Designing a minibinder for Parabacteroides structural protein P5

How does a binder cover a surface where greasy and charged groups lie side by side? This site on structural protein P5, from Parabacteroides, mixes methionines with acidic side chains and exposed backbone. Burying nonpolar atoms is generally favorable, but polar groups stripped of water need new partners.

Target sequence: MAKQPRGIRNNNPGNIRNSERNDWNGEVSKADKKDQAFEEFKTMADGVRAMMLLLQKYQRSYNLHTVKELVERWAPRNENNTAAYVRTVCKEMQMPECCGLDLTDKGTMCALVDAMCYVENGVHIDMADIEAGWEKM

Starting binder: QAIDRAAALANPPRAREIMRENRRAMRAEYFRRLAEAEGMPPAARQEALRKILKDLLYHRFTYRSVDEKLGLAEEASAVHREILGKILELRQ

Predicted starting complex, target first:
Amino acid sequence: MAKQPRGIRNNNPGNIRNSERNDWNGEVSKADKKDQAFEEFKTMADGVRAMMLLLQKYQRSYNLHTVKELVERWAPRNENNTAAYVRTVCKEMQMPECCGLDLTDKGTMCALVDAMCYVENGVHIDMADIEAGWEKM
Amino acid sequence: QAIDRAAALANPPRAREIMRENRRAMRAEYFRRLAEAEGMPPAARQEALRKILKDLLYHRFTYRSVDEKLGLAEEASAVHREILGKILELRQ
């Protein structure tokens, strides 16, 4: 019996943490949620949209532009885990970590999310779900 | 030009051939665009390079899965890096 990664089971491919003060469009009702630590979305596209909105907020509100800057804000775990995360995203995108990204561009955002979701879940999510998340914004 | 991913998986040797042909054409087109951008005044050049980078990132997103399934991931990445390297050179 294969076990799904948590982010895939939750339709939350960015593993956004649960917060009782936040209401994401498309999240499972609080009465139906089963994961105490992480958000749960009704569809994968809803979870992707939430991830994209948060990344756009980082870029717009915190002036974060590069893979390194965005990932450090996304996953400020320990130094080694964050460095490995950055390295893997850069490898998946074939981009240097210091190259600025325009997250108002569909292709750029989709490529970044595809790579980050691979790190978060150990598998790529369907590109159709990534594109649908973009279109839902 | 664009390959149907379902059809690609049904006939891998043919699909690999099509993808390699398409990649050669894609590479040629990107370098043509880069040569045009190199000849532009600085502000126009930077705008052209931004557009080329955006297209390159979407191209990789679009074809990464098919290239992996066909065993073409490294040769696709090599072409991507070659184009990206030229973009970054010209942005300086």

Every structure here is predicted, and every verdict on binding is computed from those models rather than measured. The binder has 92 residues and meets the target mainly through helices 3 and 4. Each variant makes one swap in the incumbent, the best design so far, and is compared with it.

Variant 1. Problem: Binder His80, on helix 4, rests against target Gln94 and hydrogen-bonds to the backbone of Met93 and Gln94. Does His80 to Phe help or harm binding? Solution: It harms predicted binding greatly. The model finds no reliable placement for the binder. Phenylalanine keeps a flat ring but lacks histidine's nitrogens, so lost hydrogen bonding is a plausible cause.

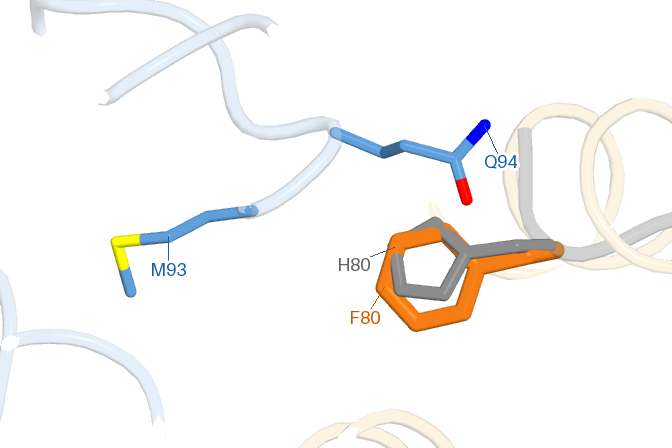
His80 to Phe, with the old side chain in gray, the new one in orange, and target Met93 and Gln94 in blue. Dashes in these pictures mark polar contacts in a single prediction; the description keeps to bonds found in a majority of the models.

Variant 2. Problem: Binder Arg60, on helix 3, hydrogen-bonds to the backbone of target Glu92 and lies against Met93 and Gln94. How does Arg60 to Thr affect the bound state? Solution: The modelled bound state is strongly destabilized. No trustworthy arrangement emerges. Threonine is probably too short to reach this stretch of target, and its early branching suits helices poorly.

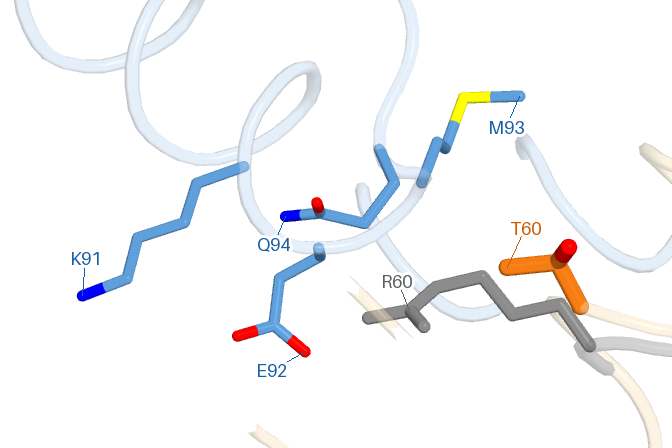
Arg60 to Thr, overlaid on the incumbent's pose, with target Lys91, Glu92, Met93 and Gln94.

Variant 3. Problem: Binder Phe61, on helix 3, nestles among target Cys110, Ala111, Asp114, Met127, Ile130 and Glu131. Is the Phe61 to Glu variant worse at binding than the incumbent? Solution: Yes, it is predicted to be far worse. The complex is too uncertain to read contacts from. A carboxylate here would likely pay both for leaving water and for approaching the target's acids.

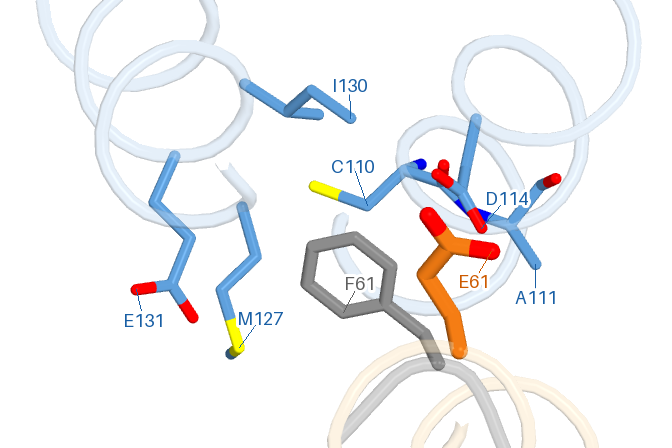
Phe61 to Glu, overlaid on the incumbent's pose, with target Cys110, Asp114, Met127, Ile130 and Glu131.

Variant 4. Problem: Binder Leu57, on helix 3, presses against target Met95 and Thr108. Does Leu57 to His make a better binder? Solution: No, a much worse one in the prediction. The binder has no dependable docked position. A rigid, polar ring presumably fits badly where leucine offers a compact hydrocarbon surface.

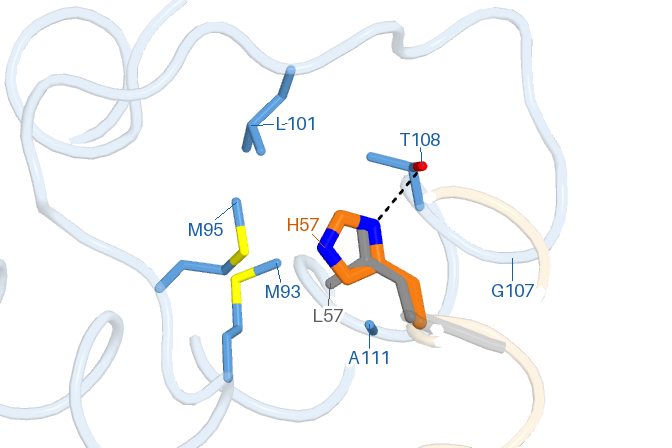
Leu57 to His, with target Met93, Met95, Leu101 and Thr108.

Variant 5. Problem: Binder Arg81, on helix 4, leans on target Gln94 and hydrogen-bonds to it. Does Arg81 to Gln help or harm? Solution: It helps predicted binding, and the swap is carried forward. Gln81 only grazes target Gln94, which gains a hydrogen bond from binder Ser77, while binder Arg60 loses contact with target Met93. A shorter, neutral side chain may let the target's glutamine settle more comfortably against helix 4.

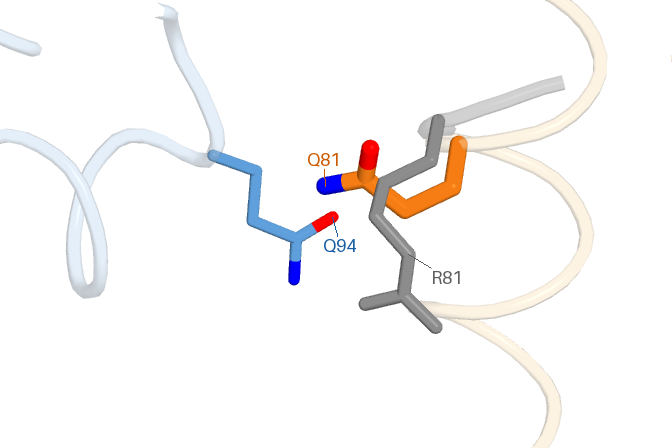
Arg81 to Gln, with target Gln94.

Variant 6. Problem: With Gln81 in place, binder His80 touches target Gln94 and hydrogen-bonds to its backbone. What does His80 to Phe do to the bound state in this setting? Solution: The computed bound state is greatly destabilized. Phe80 still touches Gln94 but cannot make the hydrogen bond. Binder Gln81 picks up a bond to that backbone, yet binder Leu53 and Phe61 lose contact with target Met95 and Ala111, respectively. Histidine's bond may help seat the wider interface.

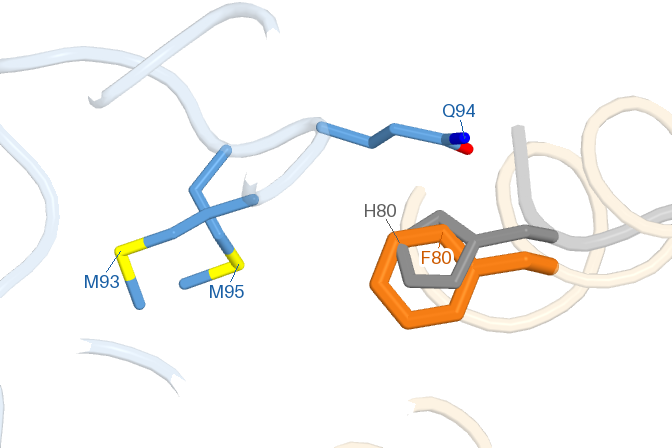
His80 to Phe, with target Met93, Gln94 and Met95.

Variant 7. Problem: Binder Phe61 sits in the pocket between the target helices bearing Cys110 and Met127. Does Phe61 to Tyr, which adds a hydroxyl, bind worse than the incumbent? Solution: Yes, it is predicted to be worse. Tyrosine keeps most of the packing but loses target Glu131 and gains no hydrogen bond to the target. Its hydroxyl probably gives up water without compensation.

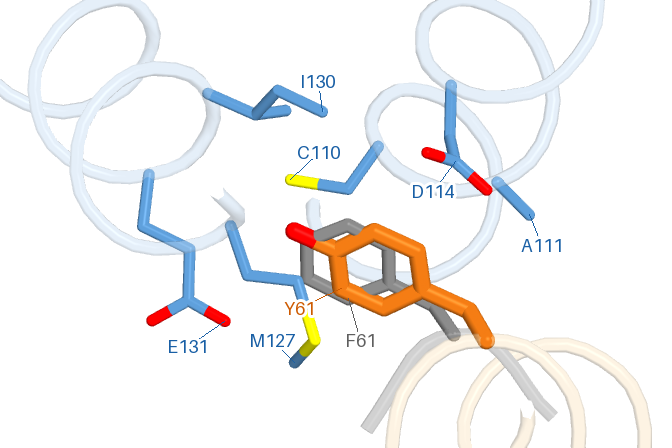
Phe61 to Tyr, with target Cys110, Ala111, Asp114, Met127, Ile130 and Glu131.

Variant 8. Problem: Binder Gln81 makes only glancing contact with target Gln94. Does Gln81 to Asn make a better binder? Solution: No, predicted binding is about the same, so Gln81 stays. Binder Asn81 and Arg60 both gain hydrogen bonds to target Gln94. Such bonds may simply replace bonds to water, which would explain why either amide serves.

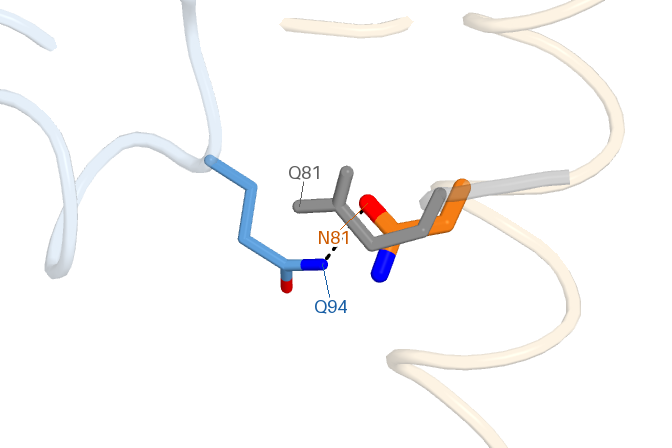
Gln81 to Asn, with target Gln94.

Variant 9. Problem: Binder Arg64, on helix 3, forms a salt bridge with target Asp114 and both touches and hydrogen-bonds to target His124. Does Arg64 to Pro help or harm? Solution: It harms predicted binding severely. The model cannot place the binder with confidence. Proline cannot make these polar contacts and also tends to break helices, so either effect could be responsible.

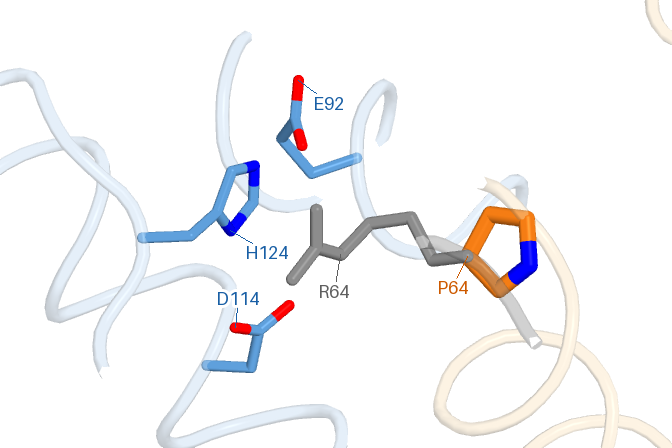
Arg64 to Pro, with target Glu92, Asp114 and His124.

Variant 10. Problem: Binder Arg60 still hydrogen-bonds to the backbone of target Glu92 and lies against Gln94. How does Arg60 to Leu affect the bound state? Solution: The modelled bound state is destabilized. Leucine touches target Met93 instead. Binder Arg64 and His80 lose their hydrogen bonds to target His124 and the Gln94 backbone, although binder Arg5 gains a salt bridge with target Asp126. Together with the threonine result, this suggests that both reach and hydrogen bonding matter here.

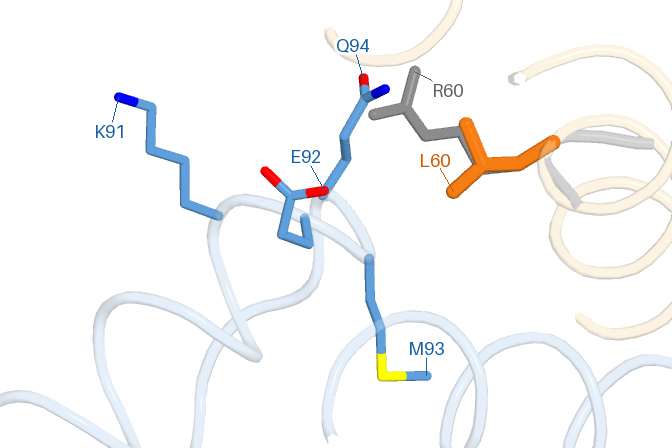
Arg60 to Leu, with target Lys91, Glu92, Met93 and Gln94.

Variant 11. Problem: Binder Lys54, on helix 3, lies against target loop residues Asp102 and Asp105, forming a salt bridge with Asp102. Is the Lys54 to Asn variant worse than the incumbent? Solution: No, it is predicted to bind far better, and becomes the incumbent. Asn54 hydrogen-bonds to target Asp102 and Thr108 and still touches Asp105. Binder Arg50 takes over the salt bridge, and binder Leu57 now reaches target Met93. The compact amide seems to allow a closer fit while a neighbor supplies the charge.

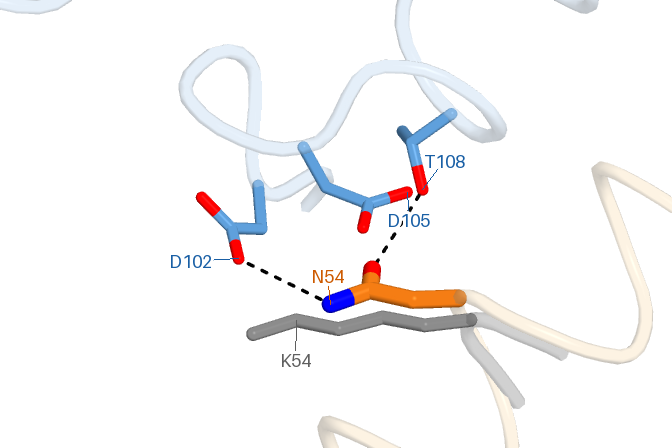
Lys54 to Asn, with target Asp102, Asp105 and Thr108.

Variant 12. Problem: Binder His80 retains its contact with target Gln94 and its hydrogen bond to that backbone. Does His80 to Trp make a better binder? Solution: No, a worse one by computation. Trp80 scarcely reaches Gln94, and the bond is gone. Binder Thr62 and Leu88 gain contact with target Met127 and Pro96, but binder Leu57 loses target Met93. Tryptophan has a ring NH, yet its bulk probably keeps that donor out of position.

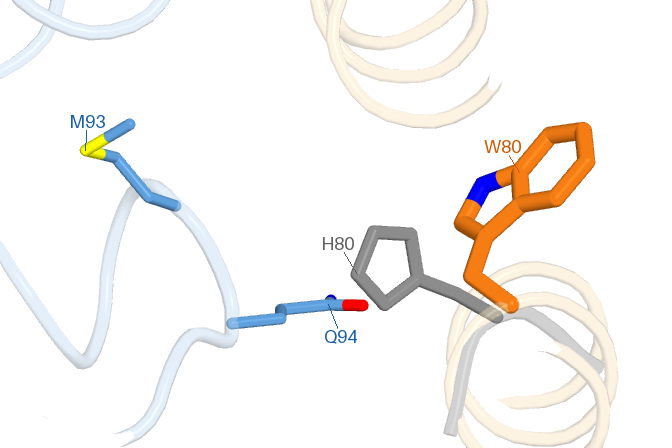
His80 to Trp, with target Met93 and Gln94.

Variant 13. Problem: Binder Asn54 hydrogen-bonds to target Asp102 and Thr108 and touches Asp105. Does Asn54 to Tyr help or harm? Solution: It harms predicted binding. Tyrosine lies against both aspartates and bonds to the Asp102 backbone, but not to Thr108. Binder Arg50 loses its salt bridge, and binder Leu53 parts from target Met95. The large ring likely undoes the close fit that asparagine allows.

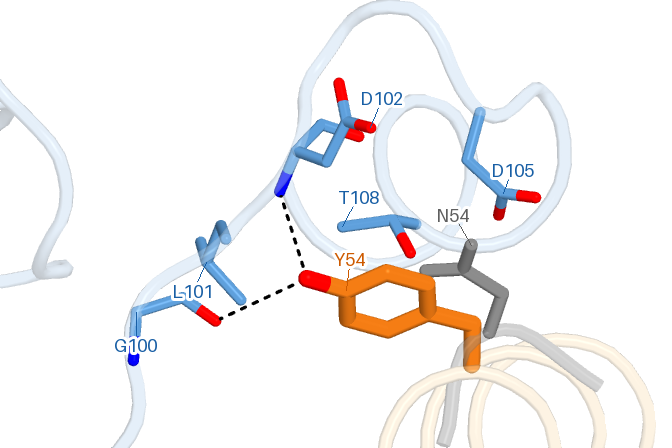
Asn54 to Tyr, with target Gly100, Leu101, Asp102, Asp105 and Thr108.

Variant 14. Problem: Binder Tyr30, on helix 2, has no consistent contact with the target. What does Tyr30 to Leu do to the bound state? Solution: The predicted bound state is essentially unaltered, and the swap is not kept. Leucine makes no lasting contact either, and the modelled fold apparently tolerates both residues.

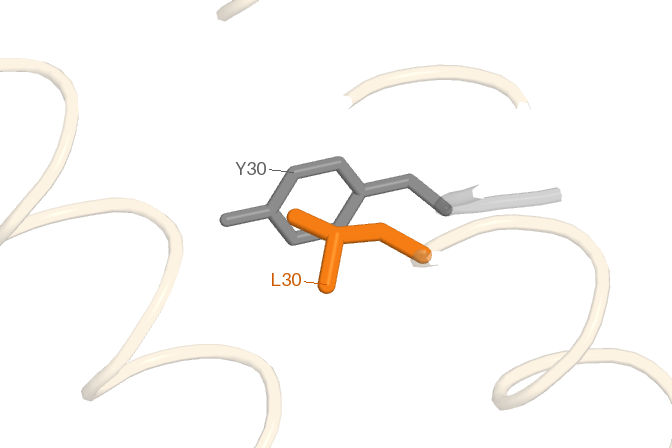
Tyr30 to Leu, with no target residue near enough to draw.

Variant 15. Problem: Binder Phe61 touches target Cys110, Ala111, Asp114, Met127, Ile130 and Glu131. Is the Phe61 to Met variant worse than the incumbent? Solution: No, predicted binding is roughly equivalent, and Phe61 stays. Methionine keeps target Cys110, Asp114 and Met127. Binder Arg50 adds a salt bridge with target Asp105, while binder Asn54 trades its hydrogen bonds for bonding to the backbone of target Gly107. Nonpolar character appears to matter more in this pocket than an aromatic ring.

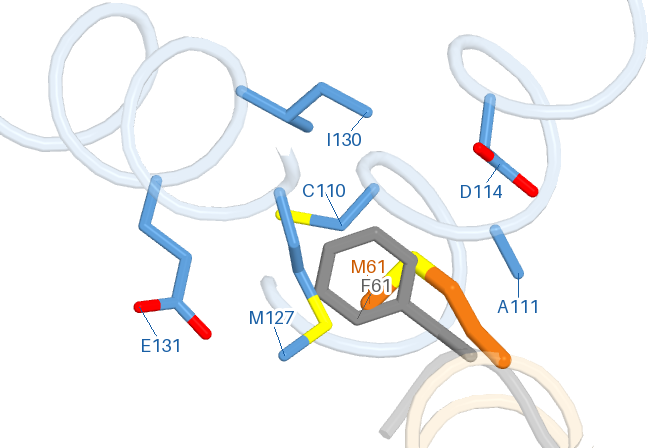
Phe61 to Met, with target Cys110, Ala111, Asp114, Met127, Ile130 and Glu131.

Variant 16. Problem: Binder Arg91, near the end of helix 4, just brushes target Cys99. Does Arg91 to Trp make a better binder? Solution: No, expected binding is much the same, so Arg91 stays. Tryptophan finds no stable partner on the target, though binder Tyr58 gains contact with target Lys106. This position is probably too peripheral for a large ring to pay off.

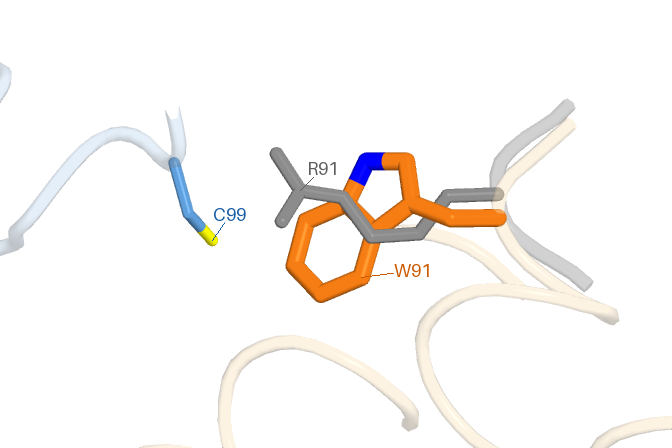
Arg91 to Trp, with target Cys99.

The best design overall is variant 11, which carries Arg81 to Gln and Lys54 to Asn. It is predicted to bind far better than the start, and its interface is modelled with confidence.

Final binder: QAIDRAAALANPPRAREIMRENRRAMRAEYFRRLAEAEGMPPAARQEALRKILNDLLYHRFTYRSVDEKLGLAEEASAVHQEILGKILELRQ

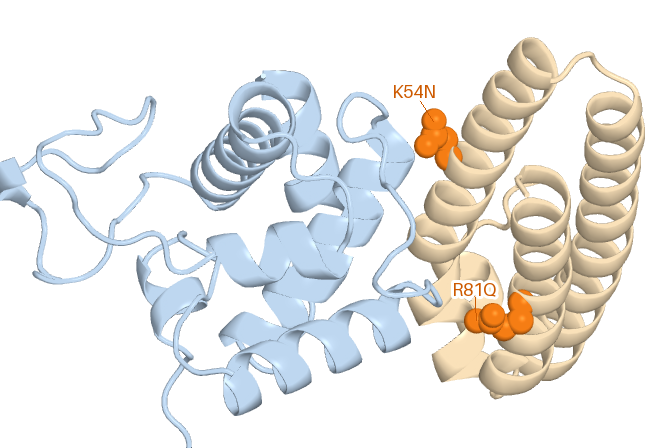
The final complex, with the target in pale blue, the binder in pale orange, and the changed side chains, Asn54 and Gln81, as orange spheres.

What, then, does this target want? Along binder helix 3, the predictions favor a nonpolar center: leucine at 57 against target Met93, Met95 and Thr108, and phenylalanine or methionine at 61 beside target Cys110 and Met127. Around it, they favor polar side chains of suitable length. Binder Arg60 reaches the backbone of target Glu92, binder Arg64 pairs with target Asp114, and a compact asparagine at 54 meets the acidic loop, with binder Arg50 supplying the salt bridge. On helix 4, they favor histidine at 80 for the backbone of target Gln94, and a neutral amide at 81.

The predictions argue against polar replacements at binder positions 57 and 61, phenylalanine or tryptophan at 80, lysine or tyrosine at 54, threonine or leucine at 60, and proline at 64. The swaps tried at 30 and 91 matter little. Throughout, the models seem to reward how well a side chain lets its neighbors fit, as well as the bonds it makes itself.